# Fitting a minibinder to a helical face of a Microbacterium aldolase-domain protein

A surface that runs from alanines and valines to charged side chains and a loop tryptophan poses a mixed chemical problem: a partner must cover nonpolar groups while leaving polar ones paired or solvated. Here that surface belongs to a class II aldolase/adducin N-terminal domain-containing protein from Microbacterium, and the partner is an 85-residue minibinder. All structures and binding effects below are computed, not measured.

Target sequence: MPHPSAPQDRADAAVAQVLIARTREQLCEACATASALPSPAAVSARVDGTDLFVITPDAADLSSVGPSQTSVFGIDGRIVSAPWDRRTAPSSASSEHAGIHRAGAGRSAASCAGRIVHAPTPAAALRAIAEPAGFPPADRAHPGSRTSLPSGKVGETHHITDPHHTRSTQ

Starting binder: SILEEMKRYTKSKNADVRKAAIEATGNYEIATNPKAYLKKLKSIKSLEEAKSNLQLIEQVLAEDPNDKELKKSYKVIKDKVKAMQ

Predicted starting complex, target first:
């Protein structure tokens, strides 16, 4: 007698949960390593092999968002998982991002101030949504550095060097 | 393999991700190879991991109380948690 699919369904659901967890972490890691993020913004990533995507909450500072604050939606716009952190509301941009993921134009999307972009990765989407302001301003070439320049002068890295440099050396 | 990838997330720096991955990995193993799951439980050395698996087994047994292989796993992990405390 054929056996029911409940164990298979449980295994399939478990695989999806791992792929979701991976996507939650990768999304937050991209936010934490991005520079010069516009604020406020949202970024999302498709969960590989599924009709789901993960999206960051409405947050003034995406660089501090953790996986427990992300939410999971279907590309049909239906919420599948609220944030694990009970004080975090699901993203208000979810419907707009669902449209991008449903269209299949890229595997990641980012939105800010009424704009939405798509890209192959969350990092690329974050770079793209940051660019409309002409960032960075005029560039000063710096050999071996792509700059990151703070204005100014120096951003030299070596706080260690600078304070120590003014200390005596005998 | 998907199981190896699942196991990487049980070591995540984020505690909520670790807990979710331990639960997902256990559900997968219970469903696909319950005898291997029992063998894994015997080798667990971490109290955190042992407690997470005990909680998971209790949840699955609540939904399927007649699963005899999982009842063996329940006894093993329950005894292991007690011995570690």
């Amino acid at each position: 007698m054929p056996h029911p699919s409940a164990p298979q369904d449980r295994a399939d659901a478990a695989v999806a949960q791992v792929l979701i967890a991976r996507t939650r972490e990768q999304l937050c890691e991209a936010c934490a390593t991005a520079s010069a993020l516009p604020s406020p913004a949202a970024v999302s990533a498709r969960v590989d092999g599924t009709d789901l995507f993960v999206i960051t909450p409405d947050a003034a500072d995406l660089s501090s968002v953790g996986p427990s604050q992300t939410s999971v939606f279907g590309i049909d716009g239906r919420i599948v998982s609220a944030p694990w952190d009970r004080r975090t509301a699901p993203s208000s941009a979810s419907s707009e991002h669902a449209g991008i993921h449903r269209a299949g134009a890229g595997r990641s999307a980012a939105s800010c101030a009424g704009r939405i972009v798509h890209a192959p990765t969350p990092a690329a989407a974050l770079r793209a949504i940051a660019e409309p302001a002409g960032f960075p301003p005029a560039d000063r070439a710096h050999p071996g550095s792509r700059t990151s320049l703070p204005s100014g002068k120096v951003g030299e890295t070596h706080h260690i060097t600078d304070p120590h440099h003014t200390r005596s050396t005998q | 393999s998907i199981l190896e990838e699942m196991k990487r997330y049980t070591k995540s720096k984020n505690a909520d991700v670790r807990k979710a991955a331990i639960e997902a990995t256990g559900n997968y193993e219970i469903a696909t190879n319950p005898k291997a799951y029992l063998k894994k439980l015997k080798s667990i050395k971490s109290l955190e991991e042992a407690k997470s698996n005990l909680q998971l087994i209790e949840q699955v047994l609540a939904e399927d109380p007649n699963d005899k292989e999982l009842k063996k796993s329940y006894k093993v992990i329950k005894d292991k948690v007690k011995a570690m405390q």

The binder's first helix lays I2 and M6 against the target's A14, V15 and V18 patch, while binder E5 and Y9 meet target R22. The following loop reaches target E25 and P67, and the second helix runs from target W84 toward P7 and A11. Each trial mutates the best design so far, called the parent.

## Trial 1: D16E

D16E, in the second helix, is disfavored by the calculation. The aspartate rests against target W84, whereas glutamate, with the same charge and an extra methylene, yields no reliable model of the complex. The cause is unclear, and the parent stays.

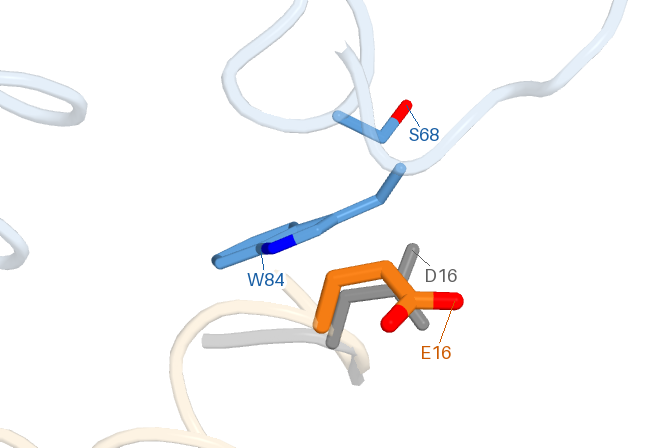
D16E near target S68 and W84, with the old side chain gray, the new one orange and target residues blue. In every panel, a dashed line is a polar contact in that particular model; some don't hold up in repeat predictions, and the text doesn't count them.

## Trial 2: A31K

A31K is predicted to weaken binding and is dropped. This second-helix alanine meets target P7 and A11, and the lysine variant cannot be placed with confidence. A long, charged chain may fit poorly where a methyl meets nonpolar neighbors.

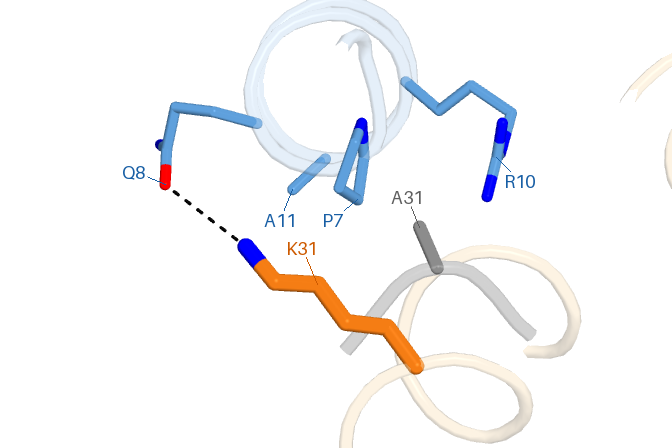
A31K beside target P7, Q8, R10 and A11.

## Trial 3: N14W

N14W is expected to enhance affinity greatly. The loop asparagine touches only target P67, while tryptophan also reaches target E25 and C28. Its broad ring probably covers surface that the small amide leaves open. This design becomes the parent.

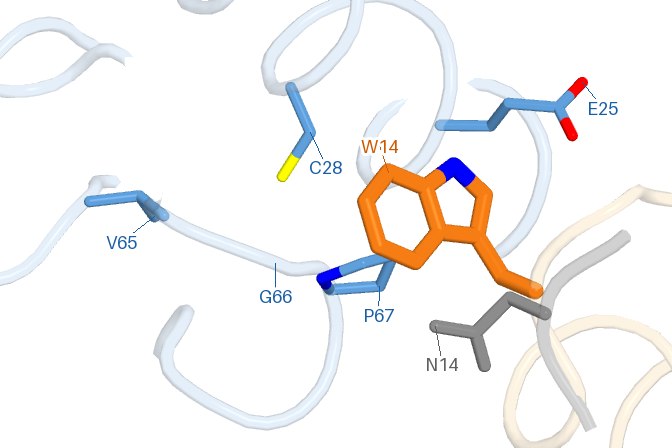
N14W among target E25, C28 and P67.

## Trial 4: A15P and E23Q

Together, A15P and E23Q outperform the parent in silico, and both are kept. Neither second-helix position contacts the target steadily, before or after, so contacts do not explain the gain. Proline may stiffen the helix start, and glutamine removes a charge, but their effects cannot be separated.

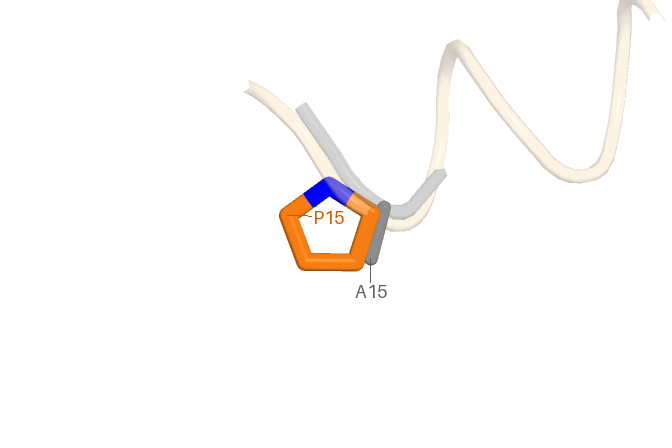
A15P, with no target residue close enough to draw.

## Trial 5: A24R

The calculation strongly disfavors A24R, leaving the parent unchanged. Alanine in the middle of the second helix lies against target Q17; with arginine, no dependable binding arrangement emerges. The helices may approach too closely for so large a residue.

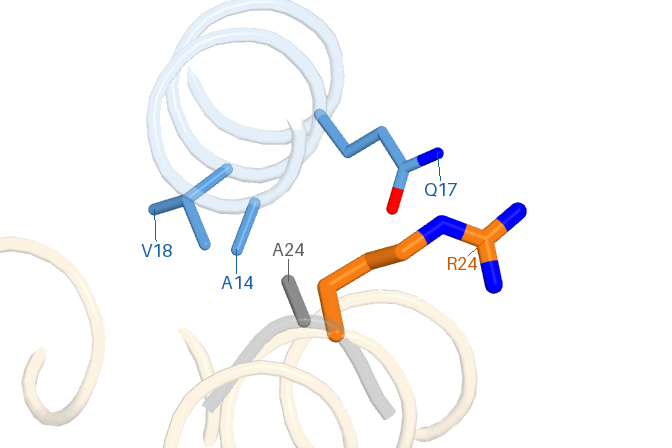
A24R facing target A14, Q17 and V18.

## Trial 6: K13R and A20H

K13R with A20H is expected to reduce affinity, and neither is retained. The loop lysine only grazes target E25, whereas arginine forms a salt bridge with target E29. Histidine preserves alanine's contact with target W84 and adds a hydrogen bond to it. These added interactions do not explain the loss, which might reflect crowding or the cost of desolvating polar groups.

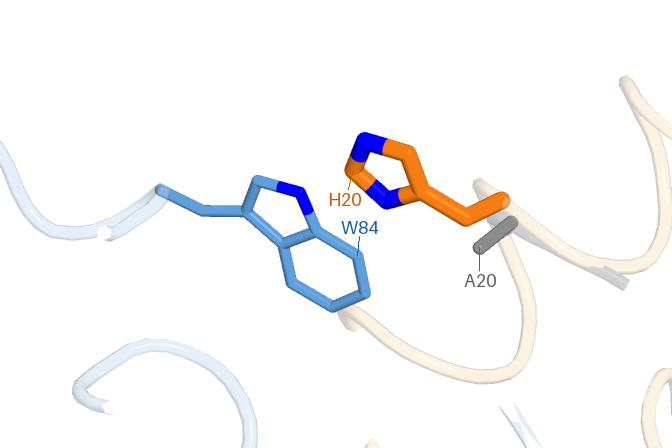
A20H next to target W84.

## Trial 7: A31L

A31L underperforms by a wide margin in silico and is discarded. In this parent, alanine touches target P7, R10 and A11, but leucine retains only A11. Since lysine also fares poorly, size seems a likelier obstacle than charge.

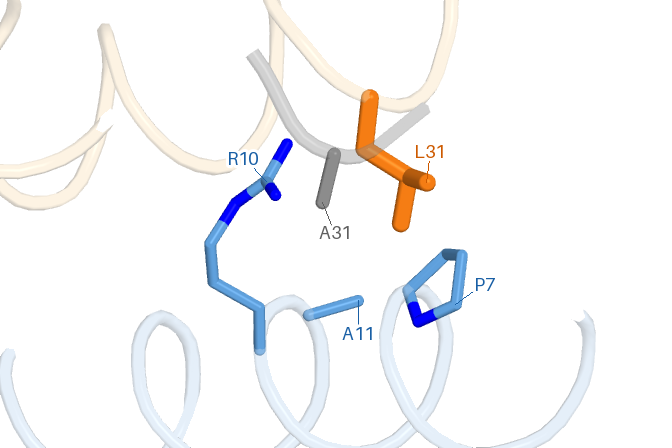
A31L beside target P7, R10 and A11.

## Trial 8: W14F and Y28P

Combining W14F and Y28P is predicted to weaken binding sharply, so the parent stands. The tryptophan covers target E25, C28, E29 and P67, and the tyrosine covers target A11, A14 and V15; the variant has no trustworthy bound model. Proline probably disrupts the second helix, although the smaller loop ring may also contribute.

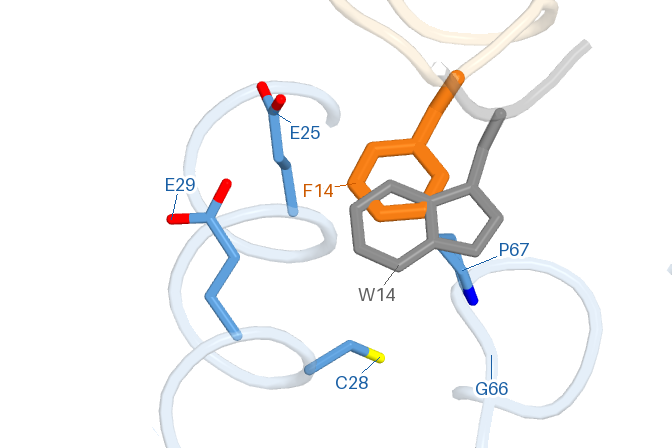
W14F among target E25, C28, E29 and P67.

## Trial 9: I2N and D16Q

I2N with D16Q leaves predicted binding essentially unchanged and is not adopted. In the first helix, asparagine meets target V15 as isoleucine does. Glutamine keeps the contact with target W84 and adds S68. Both may be tolerated, or their effects may cancel.

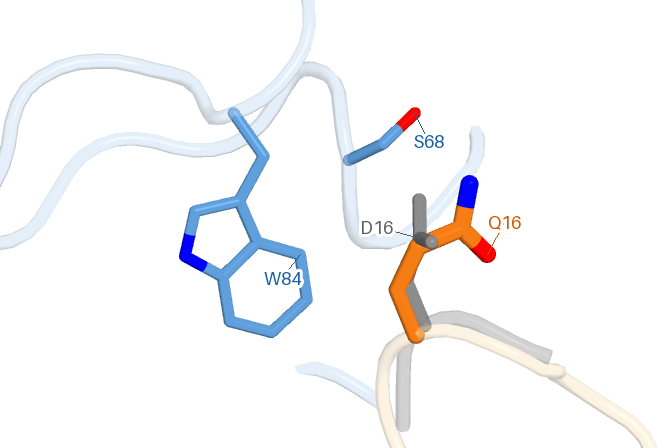
D16Q near target S68 and W84.

## Trial 10: D16L

D16L is expected to reduce affinity substantially, and aspartate remains. Both side chains lie against target W84, so the contacts offer no explanation. The position may be partly exposed to water and suit a polar group.

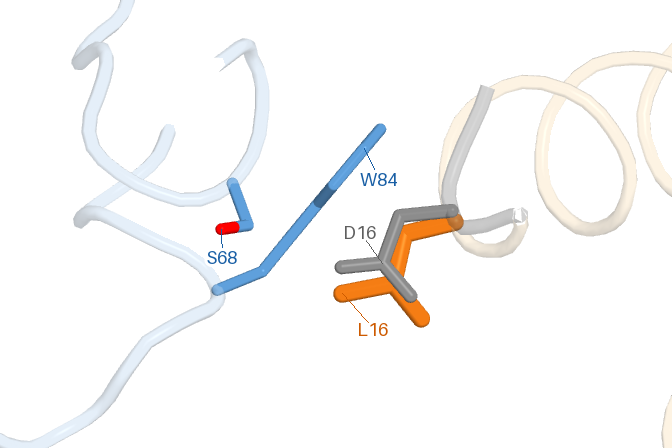
D16L alongside target S68 and W84.

## Trial 11: W14Y

W14Y is predicted to strengthen binding and enters the parent. Tyrosine gives up target C28 but still covers target E25, E29 and P67, and now hydrogen-bonds to E29. An aromatic ring bearing a hydroxyl donor plausibly suits this mixture of proline and carboxylates.

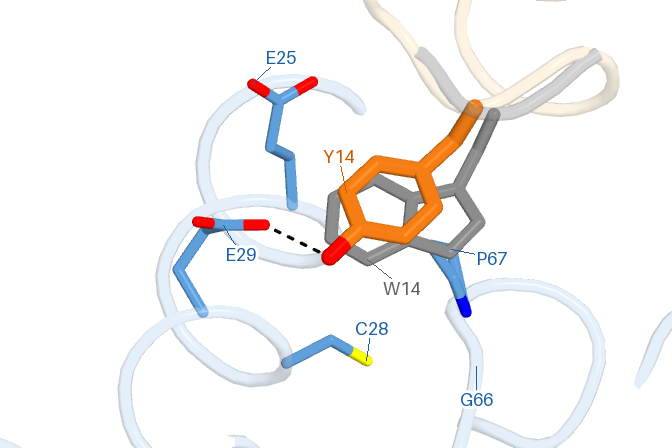
W14Y among target E25, C28, E29 and P67.

## Trial 12: D16H

D16H performs about as well as the parent in silico and is not carried forward. Like glutamine, histidine adds target S68 to the existing W84 contact without evident benefit, suggesting tolerance for some polar replacements.

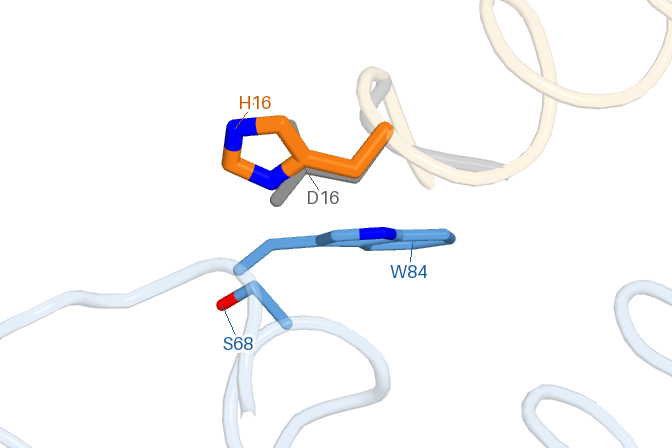
D16H near target S68 and W84.

## Trial 13: A20F

A20F is heavily disfavored by the calculation and is set aside. The second-helix alanine sits against target W84, while the phenylalanine variant finds no convincing placement. Aromatic rings can stack, but there is probably too little room here.

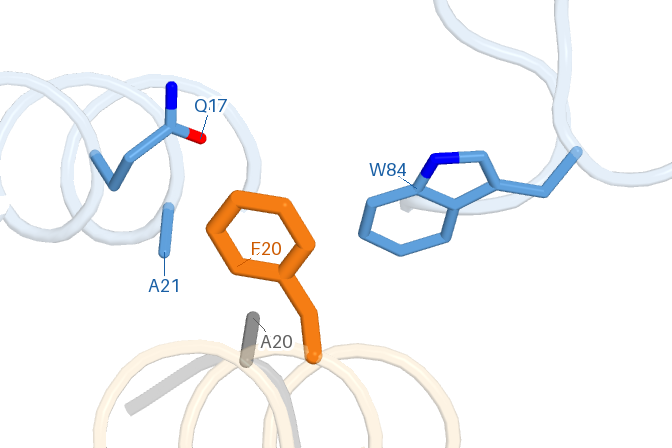
A20F facing target Q17, A21 and W84.

## Trial 14: D16Y

D16Y is predicted to weaken binding markedly, so aspartate is retained. Tyrosine touches target S68 as well as W84, just as the tolerated histidine does, so contacts alone do not distinguish them. As with leucine, added nonpolar bulk may be the liability.

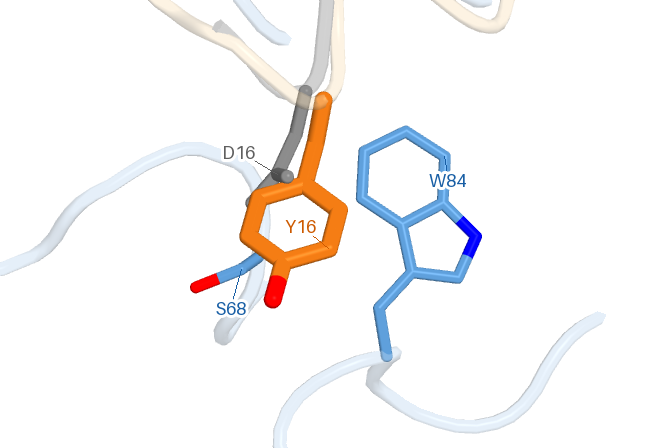
D16Y beside target S68 and W84.

## Trial 15: A24G

The calculation favors A24G, which joins the parent. Alanine rests on target Q17, whereas glycine only brushes target A14, Q17 and V18. Elsewhere, binder V17 gains contact with target A21, and binder N27 hydrogen-bonds to target Q17; binder Y28 loses target A14, and binder A31 loses target P7. Removing the methyl appears to let the helix settle differently, outweighing glycine's usual cost to helix stability.

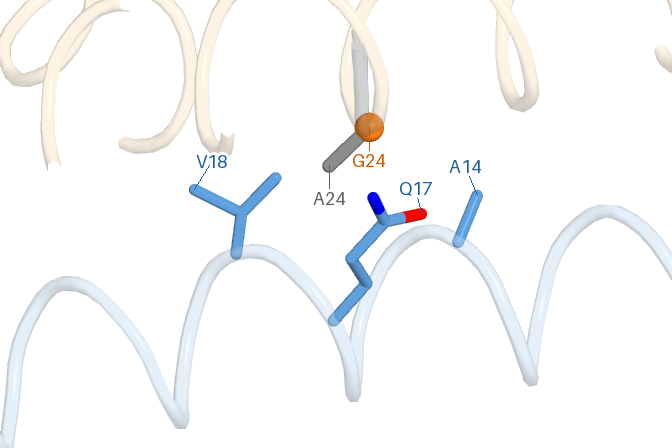
A24G opposite target A14, Q17 and V18.

## Trial 16: G24N and Y28F

G24N with Y28F underperforms in silico and is not kept. Asparagine presses against target A14 and Q17, which glycine only skims, while phenylalanine preserves tyrosine's contacts with target A11 and V15. Binder M6 gains target A14, but binder N27 loses its hydrogen bond to target Q17, and binder A31 loses target R10. Renewed bulk at position 24 is a plausible cause, though the missing hydroxyl cannot be excluded.

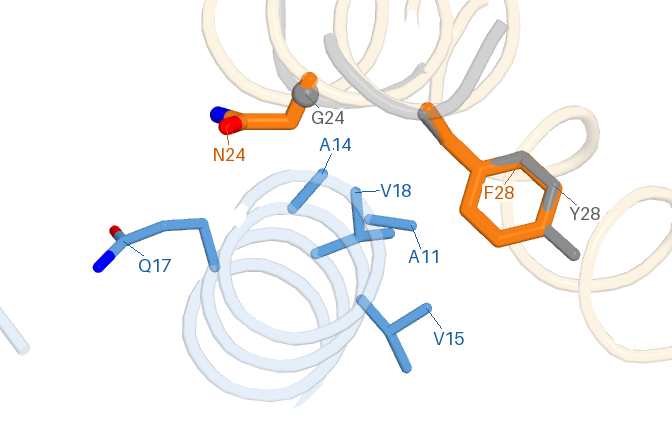
G24N and Y28F along target A11, A14, V15, Q17 and V18.

## The resulting design

The best design comes from trial 15 and carries N14Y, A15P, E23Q and A24G. It far outperforms the starting binder in silico, and its interface is modelled with confidence.

Final binder: SILEEMKRYTKSKYPDVRKAAIQGTGNYEIATNPKAYLKKLKSIKSLEEAKSNLQLIEQVLAEDPNDKELKKSYKVIKDKVKAMQ

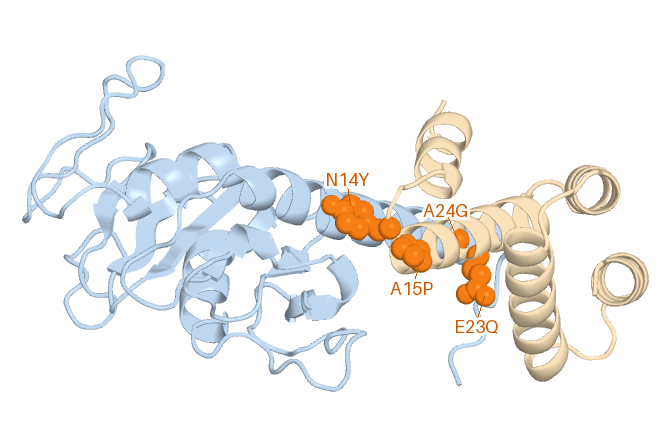
The final complex, with the target pale blue, the binder pale orange and side chains that differ from the start as orange spheres.

## What the predictions favor

The predictions favor an aromatic residue at binder position 14, preferably tyrosine, which covers target E25 and P67 and hydrogen-bonds to E29. Around it, the modelled interface uses salt bridges from binder E5 to target R22 and binder K13 to target E29, with hydrogen bonds from binder S12 to target E25 and binder N27 to target Q17. Binder I2, M6, Y9, V17 and Y28 supply packing, although none of these supporting residues is tested alone.

Along the binder's second helix, small residues are favored: alanine at 20 against target W84, glycine at 24 opposite target Q17, and alanine at 31 against target R10 and A11. Binder position 16 accepts aspartate, histidine and probably glutamine, but glutamate is disfavored, and leucine and tyrosine strongly so. The calculations argue against enlarging the small residues and, less certainly, against proline at binder position 28. Additional contacts alone do not ensure stronger predicted binding.